Q: The target is nephrin, with this sequence: MALRIPIQAPLLLMGLLTTGLAQLPIAASVSRGFWALPENTTVVEGAAVELQCGVSAPGSTVQWAKDGLLLGPDPRIPSFPRYHLEGDPTRGEFHLHIEACDLSDDAEYECQVGRSETGPELVSPRVLLSVLGMSERPP

The starting design is a 63-residue minibinder: LTEEQYEWLWNALEAYRRGEITAREFYVVIDEVMREAGLSPEEISDVLREMRKEIRRLEAAAA

Backbone model:
Amino acid sequence: MALRIPIQAPLLLMGLLTTGLAQLPIAASVSRGFWALPENTTVVEGAAVELQCGVSAPGSTVQWAKDGLLLGPDPRIPSFPRYHLEGDPTRGEFHLHIEACDLSDDAEYECQVGRSETGPELVSPRVLLSVLGMSERPP
Amino acid sequence: LTEEQYEWLWNALEAYRRGEITAREFYVVIDEVMREAGLSPEEISDVLREMRKEIRRLEAAAA
Repeated sequence: MALRIPIQAPLLLMGLLTTGLAQLPIAASVSRGFWALPENTTVVEGAAVELQCGVSAPGSTVQWAKDGLLLGPDPRIPSFPRYHLEGDPTRGEFHLHIEACDLSDDAEYECQVGRSETGPELVSPRVLLSVLGMSERPP
Repeated sequence: LTEEQYEWLWNALEAYRRGEITAREFYVVIDEVMREAGLSPEEISDVLREMRKEIRRLEAAAA
């Protein structure tokens, strides 16, 4: 019966029920990691691509790795001018946008969430971005 | 890259891909090699890409 009690009254939260309608702190419990993950992707050279990264615990430092090389937390990614982070960081959006892909963008990518006071370090699955050159382009 | 730096980076990349070291531990190696060799982020990225491709090729041949 603990099963029914926890869903409607983790009585533990009677204080929450009385002080703020106890079920209200649900948002605070959504610090679980990723709500959007990147996927393996194939693009033709010259196309743009966006690799998704949605993080449940905004306020953490988030950055991407390219074959293990950390790209830095700066959304402009100055070392790679065709790259930038897209989205609203206050909503946990740290999507990696790459303009005009070329063969040097062929890499494995992962989104990394740095350790913070709100939680441990998190790392997305590694995904492969495959870039097809002119001769590989489907007709 | 010197031969020693190349081997260090290669072994670390293999370990990282096998899950034997964390992404943070691998970054420490990348950063150190990049600084010692005087490579830009774009240059070390090119090295890592070619290493990844070669490691994958060798893995496929061994399977």

Where do they meet?

A: The binder's three helices cover a patch of nephrin's strands and loops. It includes acidic D67, D106, E108 and E110, basic R126, and a nonpolar stretch of G68, L69 and L70, with F80 nearby. Every structure and binding effect here comes from computation, not experiment. Each design is compared with the incumbent, the best so far, and all replacements are in the binder.

Q: Would ordering L48→F give me a better binder than I have now?

A: No, a far worse one is predicted. L48, on helix 3, rests against nephrin's D67. With phenylalanine there, no reliable binding arrangement emerges; the ring may be too bulky.

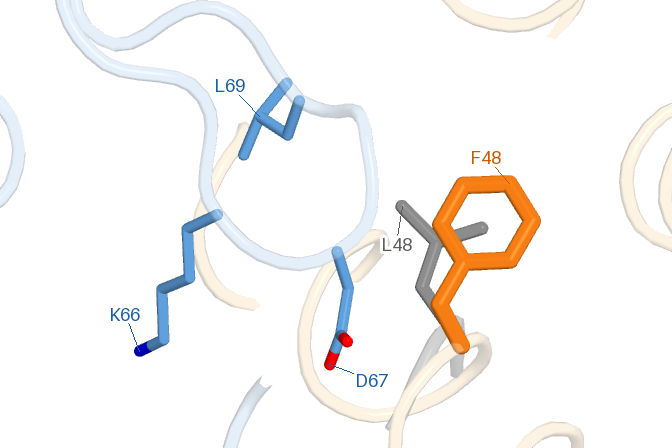
L48→F overlaid on the earlier pose near nephrin's K66, D67 and L69, with the old side chain gray, the new one orange and target residues blue. Here and below, any dashes link polar atoms that lie close in one sampled model; the description keeps to bonds found in a majority of the models.

Q: How would L48→H change engagement with the target?

A: It greatly weakens predicted engagement. Histidine could in principle hydrogen-bond to nephrin's D67, but the binder's placement becomes uncertain. Polar or not, a ring seems a poor substitute for leucine.

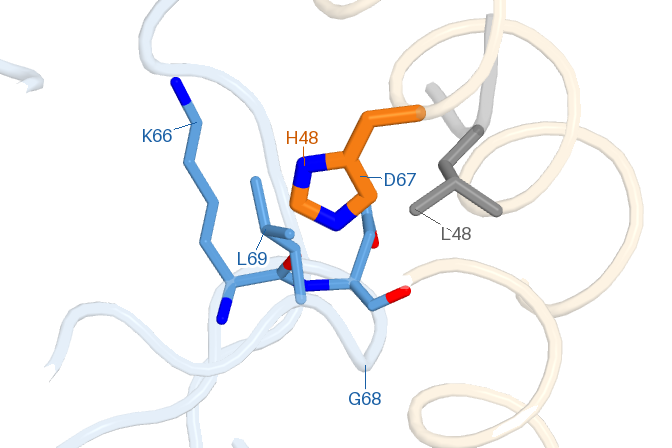
L48→H overlaid on the earlier pose, near nephrin's K66, D67, G68 and L69.

Q: Would R17→L + R49→E make the binder better?

A: Probably not; it looks far worse in the prediction. R17, on helix 1, forms a salt bridge with nephrin's E108 and a backbone hydrogen bond with R126. R49, on helix 3, bonds to nephrin's S104 backbone and lies against D106. Neither new residue holds a contact, and the binder sits differently. Losing positive charge beside an acidic surface is a plausible cause, though the blame cannot be divided.

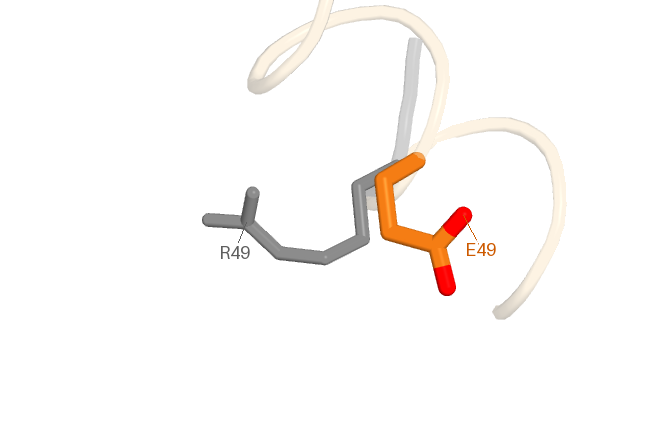
R49→E, with the old binder overlaid on the new pose and no target residue near enough to draw.

Q: Is the effect of R52→K on affinity positive, negative, or null?

A: Strongly negative, as modelled. R52, on helix 3, makes salt bridges to nephrin's D67 and D106, bonds to the D106 backbone, and touches A107 and E108. Lysine keeps the charge, yet yields no dependable complex. Arginine's longer reach and broad, hydrogen-bonding tip probably matter.

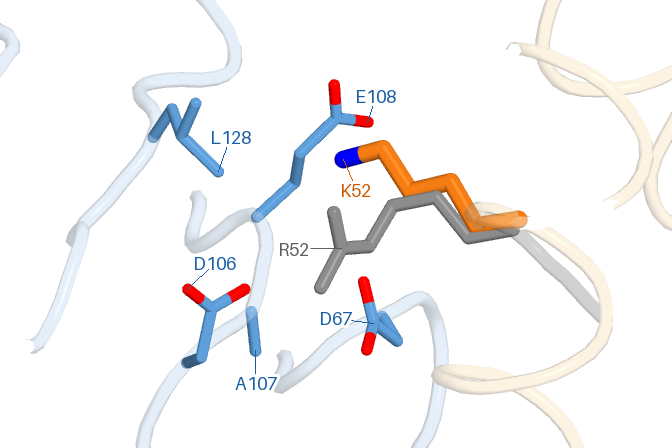
R52→K overlaid on the earlier pose, near nephrin's D67, D106, A107 and E108.

Q: Would ordering Y16→F + R49→E get me a better binder?

A: No, the prediction is far worse. Y16, on helix 1, lies against nephrin's R126 and hydrogen-bonds to E110 through a hydroxyl that phenylalanine lacks. Glutamate at 49 would bring negative charge toward nephrin's D106. The binder finds no convincing position. R49→E is common to both losing pairs, but neither isolates it.

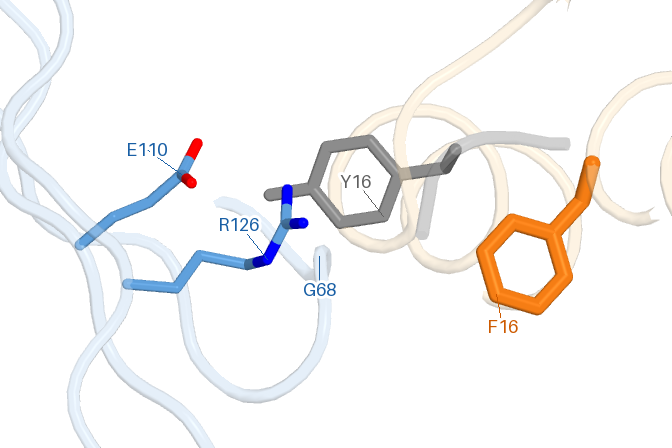
Y16→F overlaid on the earlier pose, near nephrin's G68, E110 and R126.

Q: How would L48→V change engagement?

A: Predicted engagement weakens sharply. Valine still touches nephrin's D67, so the contacts don't explain the loss. With both larger and smaller side chains faring badly, leucine's particular shape may be what fits.

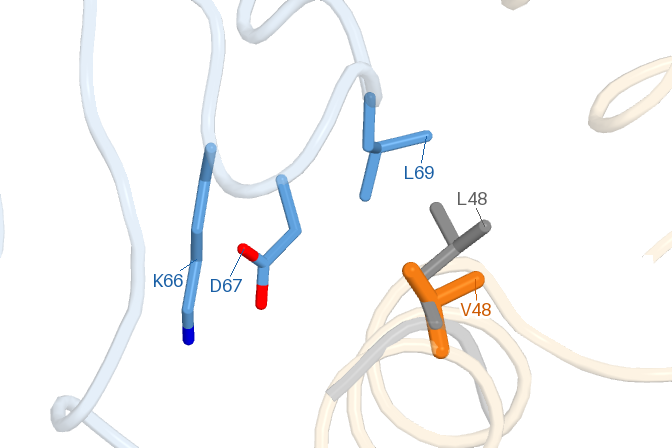
L48→V, near nephrin's K66, D67 and L69.

Q: Would R52→Q make the binder better?

A: Probably not; the computed result is far worse. Glutamine can hydrogen-bond but cannot replace the salt bridges to nephrin's D67 and D106, and the docking is again uncertain.

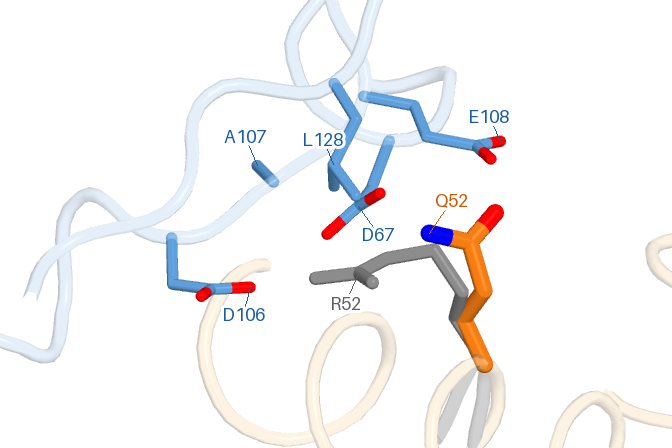
R52→Q overlaid on the earlier pose, near nephrin's D67, D106, A107 and E108.

Q: Is the effect of I30→M on affinity positive, negative, or null?

A: Negative, by prediction. I30, on helix 2, sits against nephrin's G68 and L69, while methionine touches only L69. The branched, stiffer isoleucine may fit this loop more snugly. The starting design remains the incumbent.

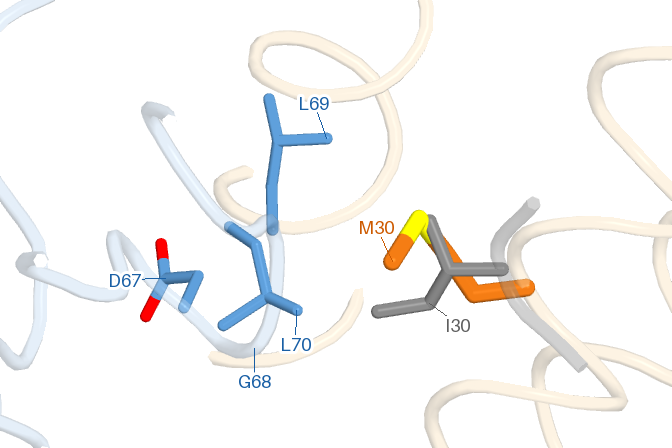
I30→M, beside nephrin's loop from D67 to L70.

Q: Would ordering Y27→Q give me a better binder?

A: Yes, a better one is predicted. Y27, on helix 2, leans on nephrin's L70. Glutamine keeps that contact and adds a hydrogen bond to the L70 backbone. That bond plausibly outweighs the contacts lost elsewhere: binder I30 with G68, P41 with F80, and L48 with D67. This design becomes the incumbent.

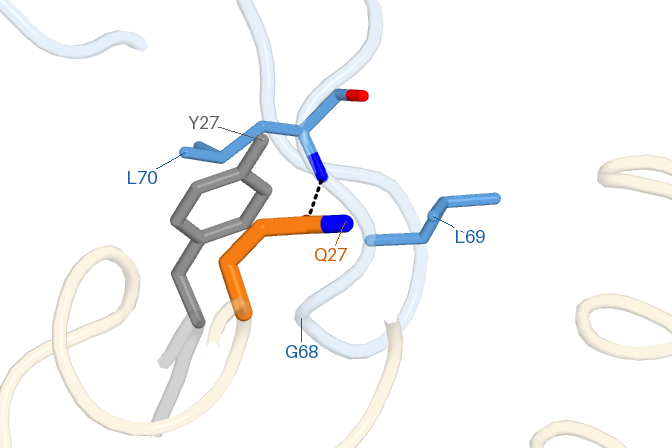
Y27→Q, beside nephrin's G68, L69 and L70.

Q: How would adding A23→L change engagement?

A: It strengthens predicted engagement. A23, on helix 2, only grazes nephrin's G68, L70, E110 and Q112. Leucine settles against them all and reaches A65 and V123, apparently filling a hollow with nonpolar bulk. Binder I30 also regains G68. The incumbent now carries A23→L + Y27→Q.

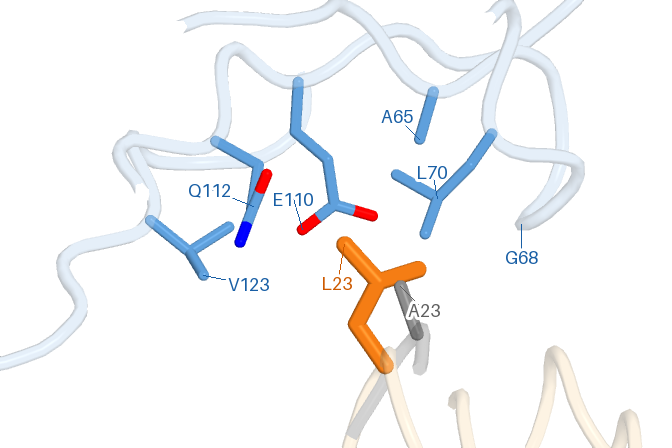
A23→L, among nephrin's A65, G68, L70, E110, Q112 and V123.

Q: Would P41→N make the binder better?

A: Probably not; predicted binding looks unchanged. P41, on helix 3, touches nephrin's S79. Asparagine hydrogen-bonds to S79 and also meets F80, but binder R56 loses a salt bridge to E108. The changes may cancel, and proline stays.

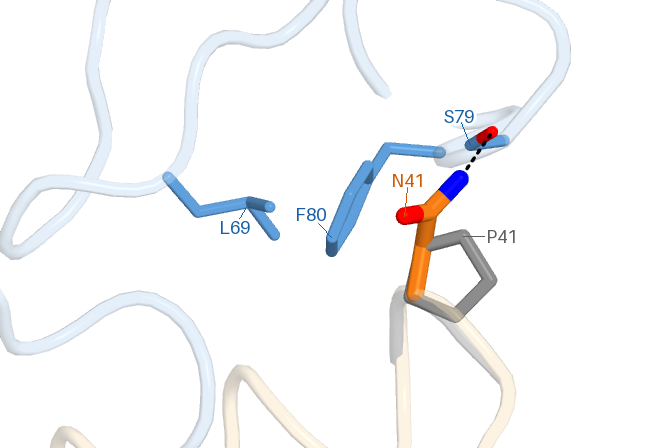
P41→N, near nephrin's L69, S79 and F80.

Q: Is the effect of F26→M on affinity positive, negative, or null?

A: Null, as computed. F26, on helix 2, covers nephrin's G68, which methionine hardly reaches. Meanwhile binder Y16 gains a backbone hydrogen bond with R126. The ring seems dispensable, but removing it brings no advantage, so it stays.

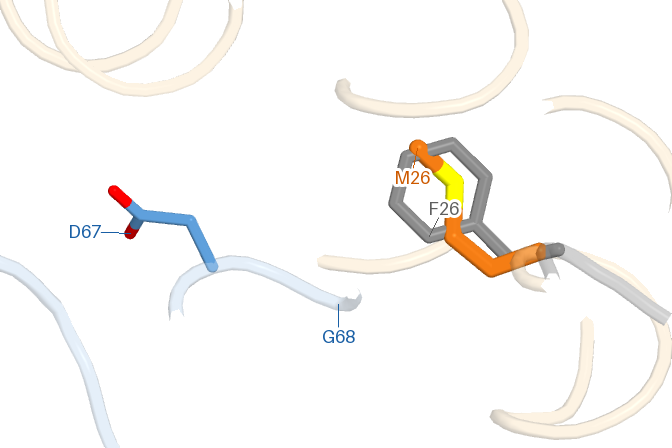
F26→M, near nephrin's D67 and G68.

Q: Would ordering W10→F give me a better binder?

A: No, an equivalent one is expected. Neither aromatic residue at this helix 1 position keeps hold of nephrin, which probably explains the indifference. The incumbent stands.

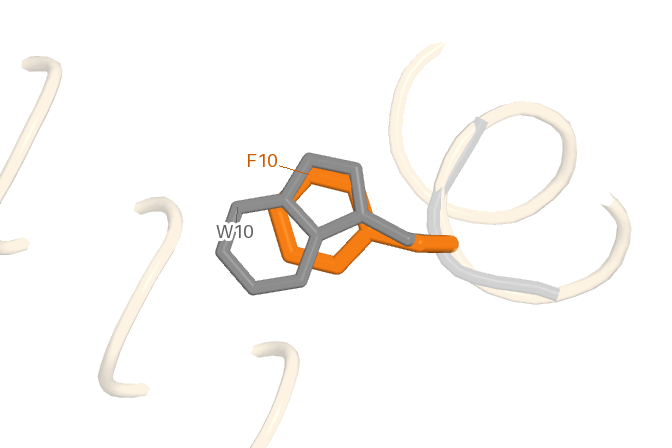
W10→F, with no target residue near enough to draw.

Q: How would Y16→R + R24→N change engagement?

A: Modelled engagement strengthens. In the incumbent, Y16 touches nephrin's G68 and hydrogen-bonds to E110 and R126. Arginine instead forms a salt bridge with E110. On helix 2, R24 gives up a salt bridge to nephrin's E121, and asparagine hydrogen-bonds to Q112.

There are apparent costs: binder R16 and R17 both sit near nephrin's positive R126, and I30 loses G68. The new bonds may outweigh these, but neither replacement can be credited alone. Both join the incumbent.

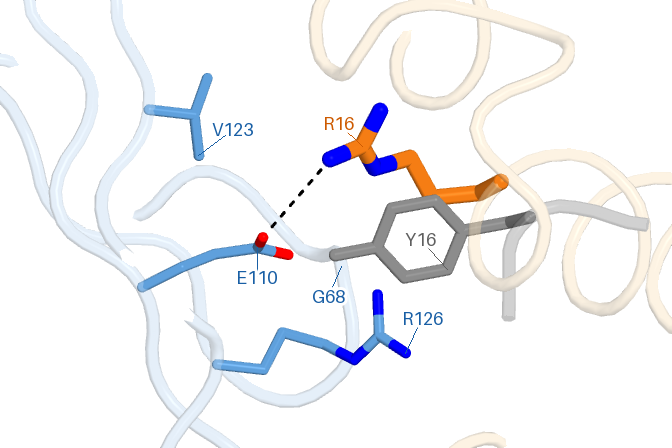
Y16→R, near nephrin's G68, E110, V123 and R126.

Q: Would R52→L make the binder better?

A: Probably not; it is predicted to be worse. Leucine still touches nephrin's D67 but loses the salt bridges, the backbone bond and the contacts with A107 and E108. Binder R49 also slips off D106. As with lysine and glutamine, the likely problem is that leucine cannot reproduce arginine's network. R52 stays.

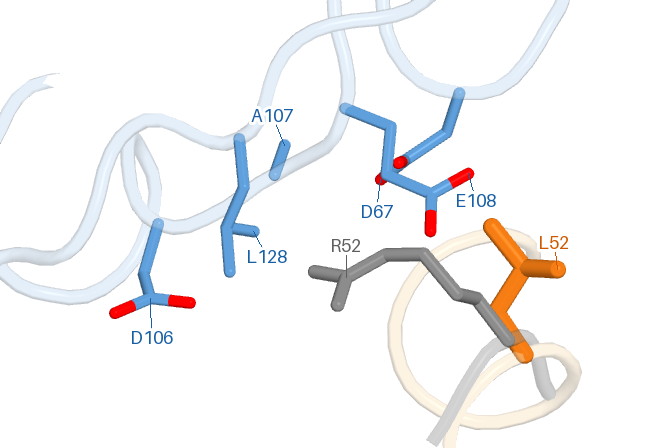
R52→L, near nephrin's D67, D106, A107 and E108.

Q: Is the effect of L23→P + P41→H on affinity positive, negative, or null?

A: Null, in the prediction. Proline at 23 keeps nephrin's L70, Q112 and V123 and adds E121, but loses A65, G68 and E110. Histidine at 41 keeps S79 and adds F80. Binder R17 now rests against R126, while R16 no longer crowds that charge. Gains and losses may balance, so neither replacement is shown to be neutral alone, and neither is kept.

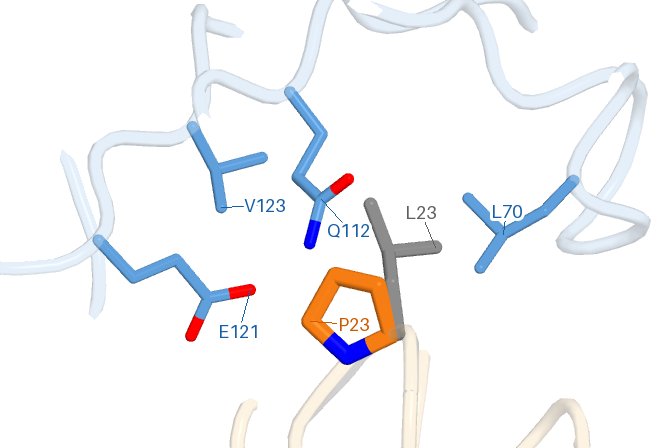
L23→P, with the old binder overlaid on the new pose, near nephrin's L70, Q112, E121 and V123.

Q: Which design is best overall?

A: The one with Y16→R + A23→L + R24→N + Y27→Q. It is predicted to bind far better than the start, with a confidently modelled interface.

Its sequence is: LTEEQYEWLWNALEARRRGEITLNEFQVVIDEVMREAGLSPEEISDVLREMRKEIRRLEAAAA

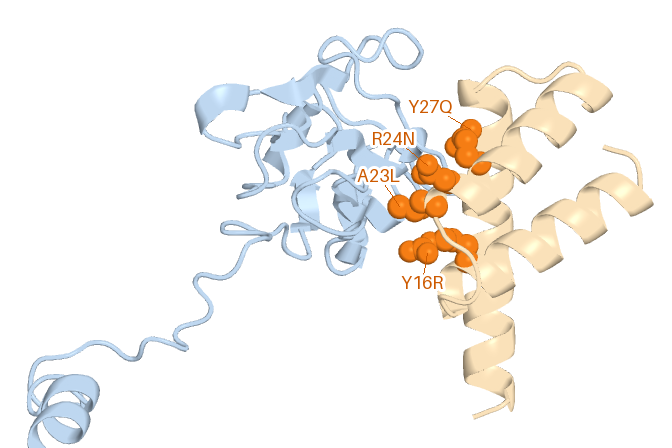
The final complex, with nephrin pale blue, the binder pale orange and the side chains that differ from the start as orange spheres.

Q: What does this target want from a binder?

A: The predictions favor arginines facing nephrin's acidic residues. The clearest case is binder R52, spanning D67 and D106. Binder R49 lies by S104 and D106, R17 and R56 pair with E108, and R16 pairs with E110, although R16 is assessed only together with N24, which bonds to Q112.

On helix 2, they favor leucine at 23 to fill the space between nephrin's L70 and V123, glutamine at 27 to bond with the L70 backbone, and isoleucine at 30 against L69. On helix 3, binder I44 also meets L69, E42 and S45 lie against F80, and S45 bonds to K66, though these positions are never varied. Binder positions 10, 26 and 41 accept the replacements tried, without gain.

The predictions argue against lysine, glutamine or leucine at 52, methionine at 30, and, more tentatively, an acid at 49. They also argue against a ring or valine at 48, where leucine seems to matter even though it has no steady target contact in the final complex.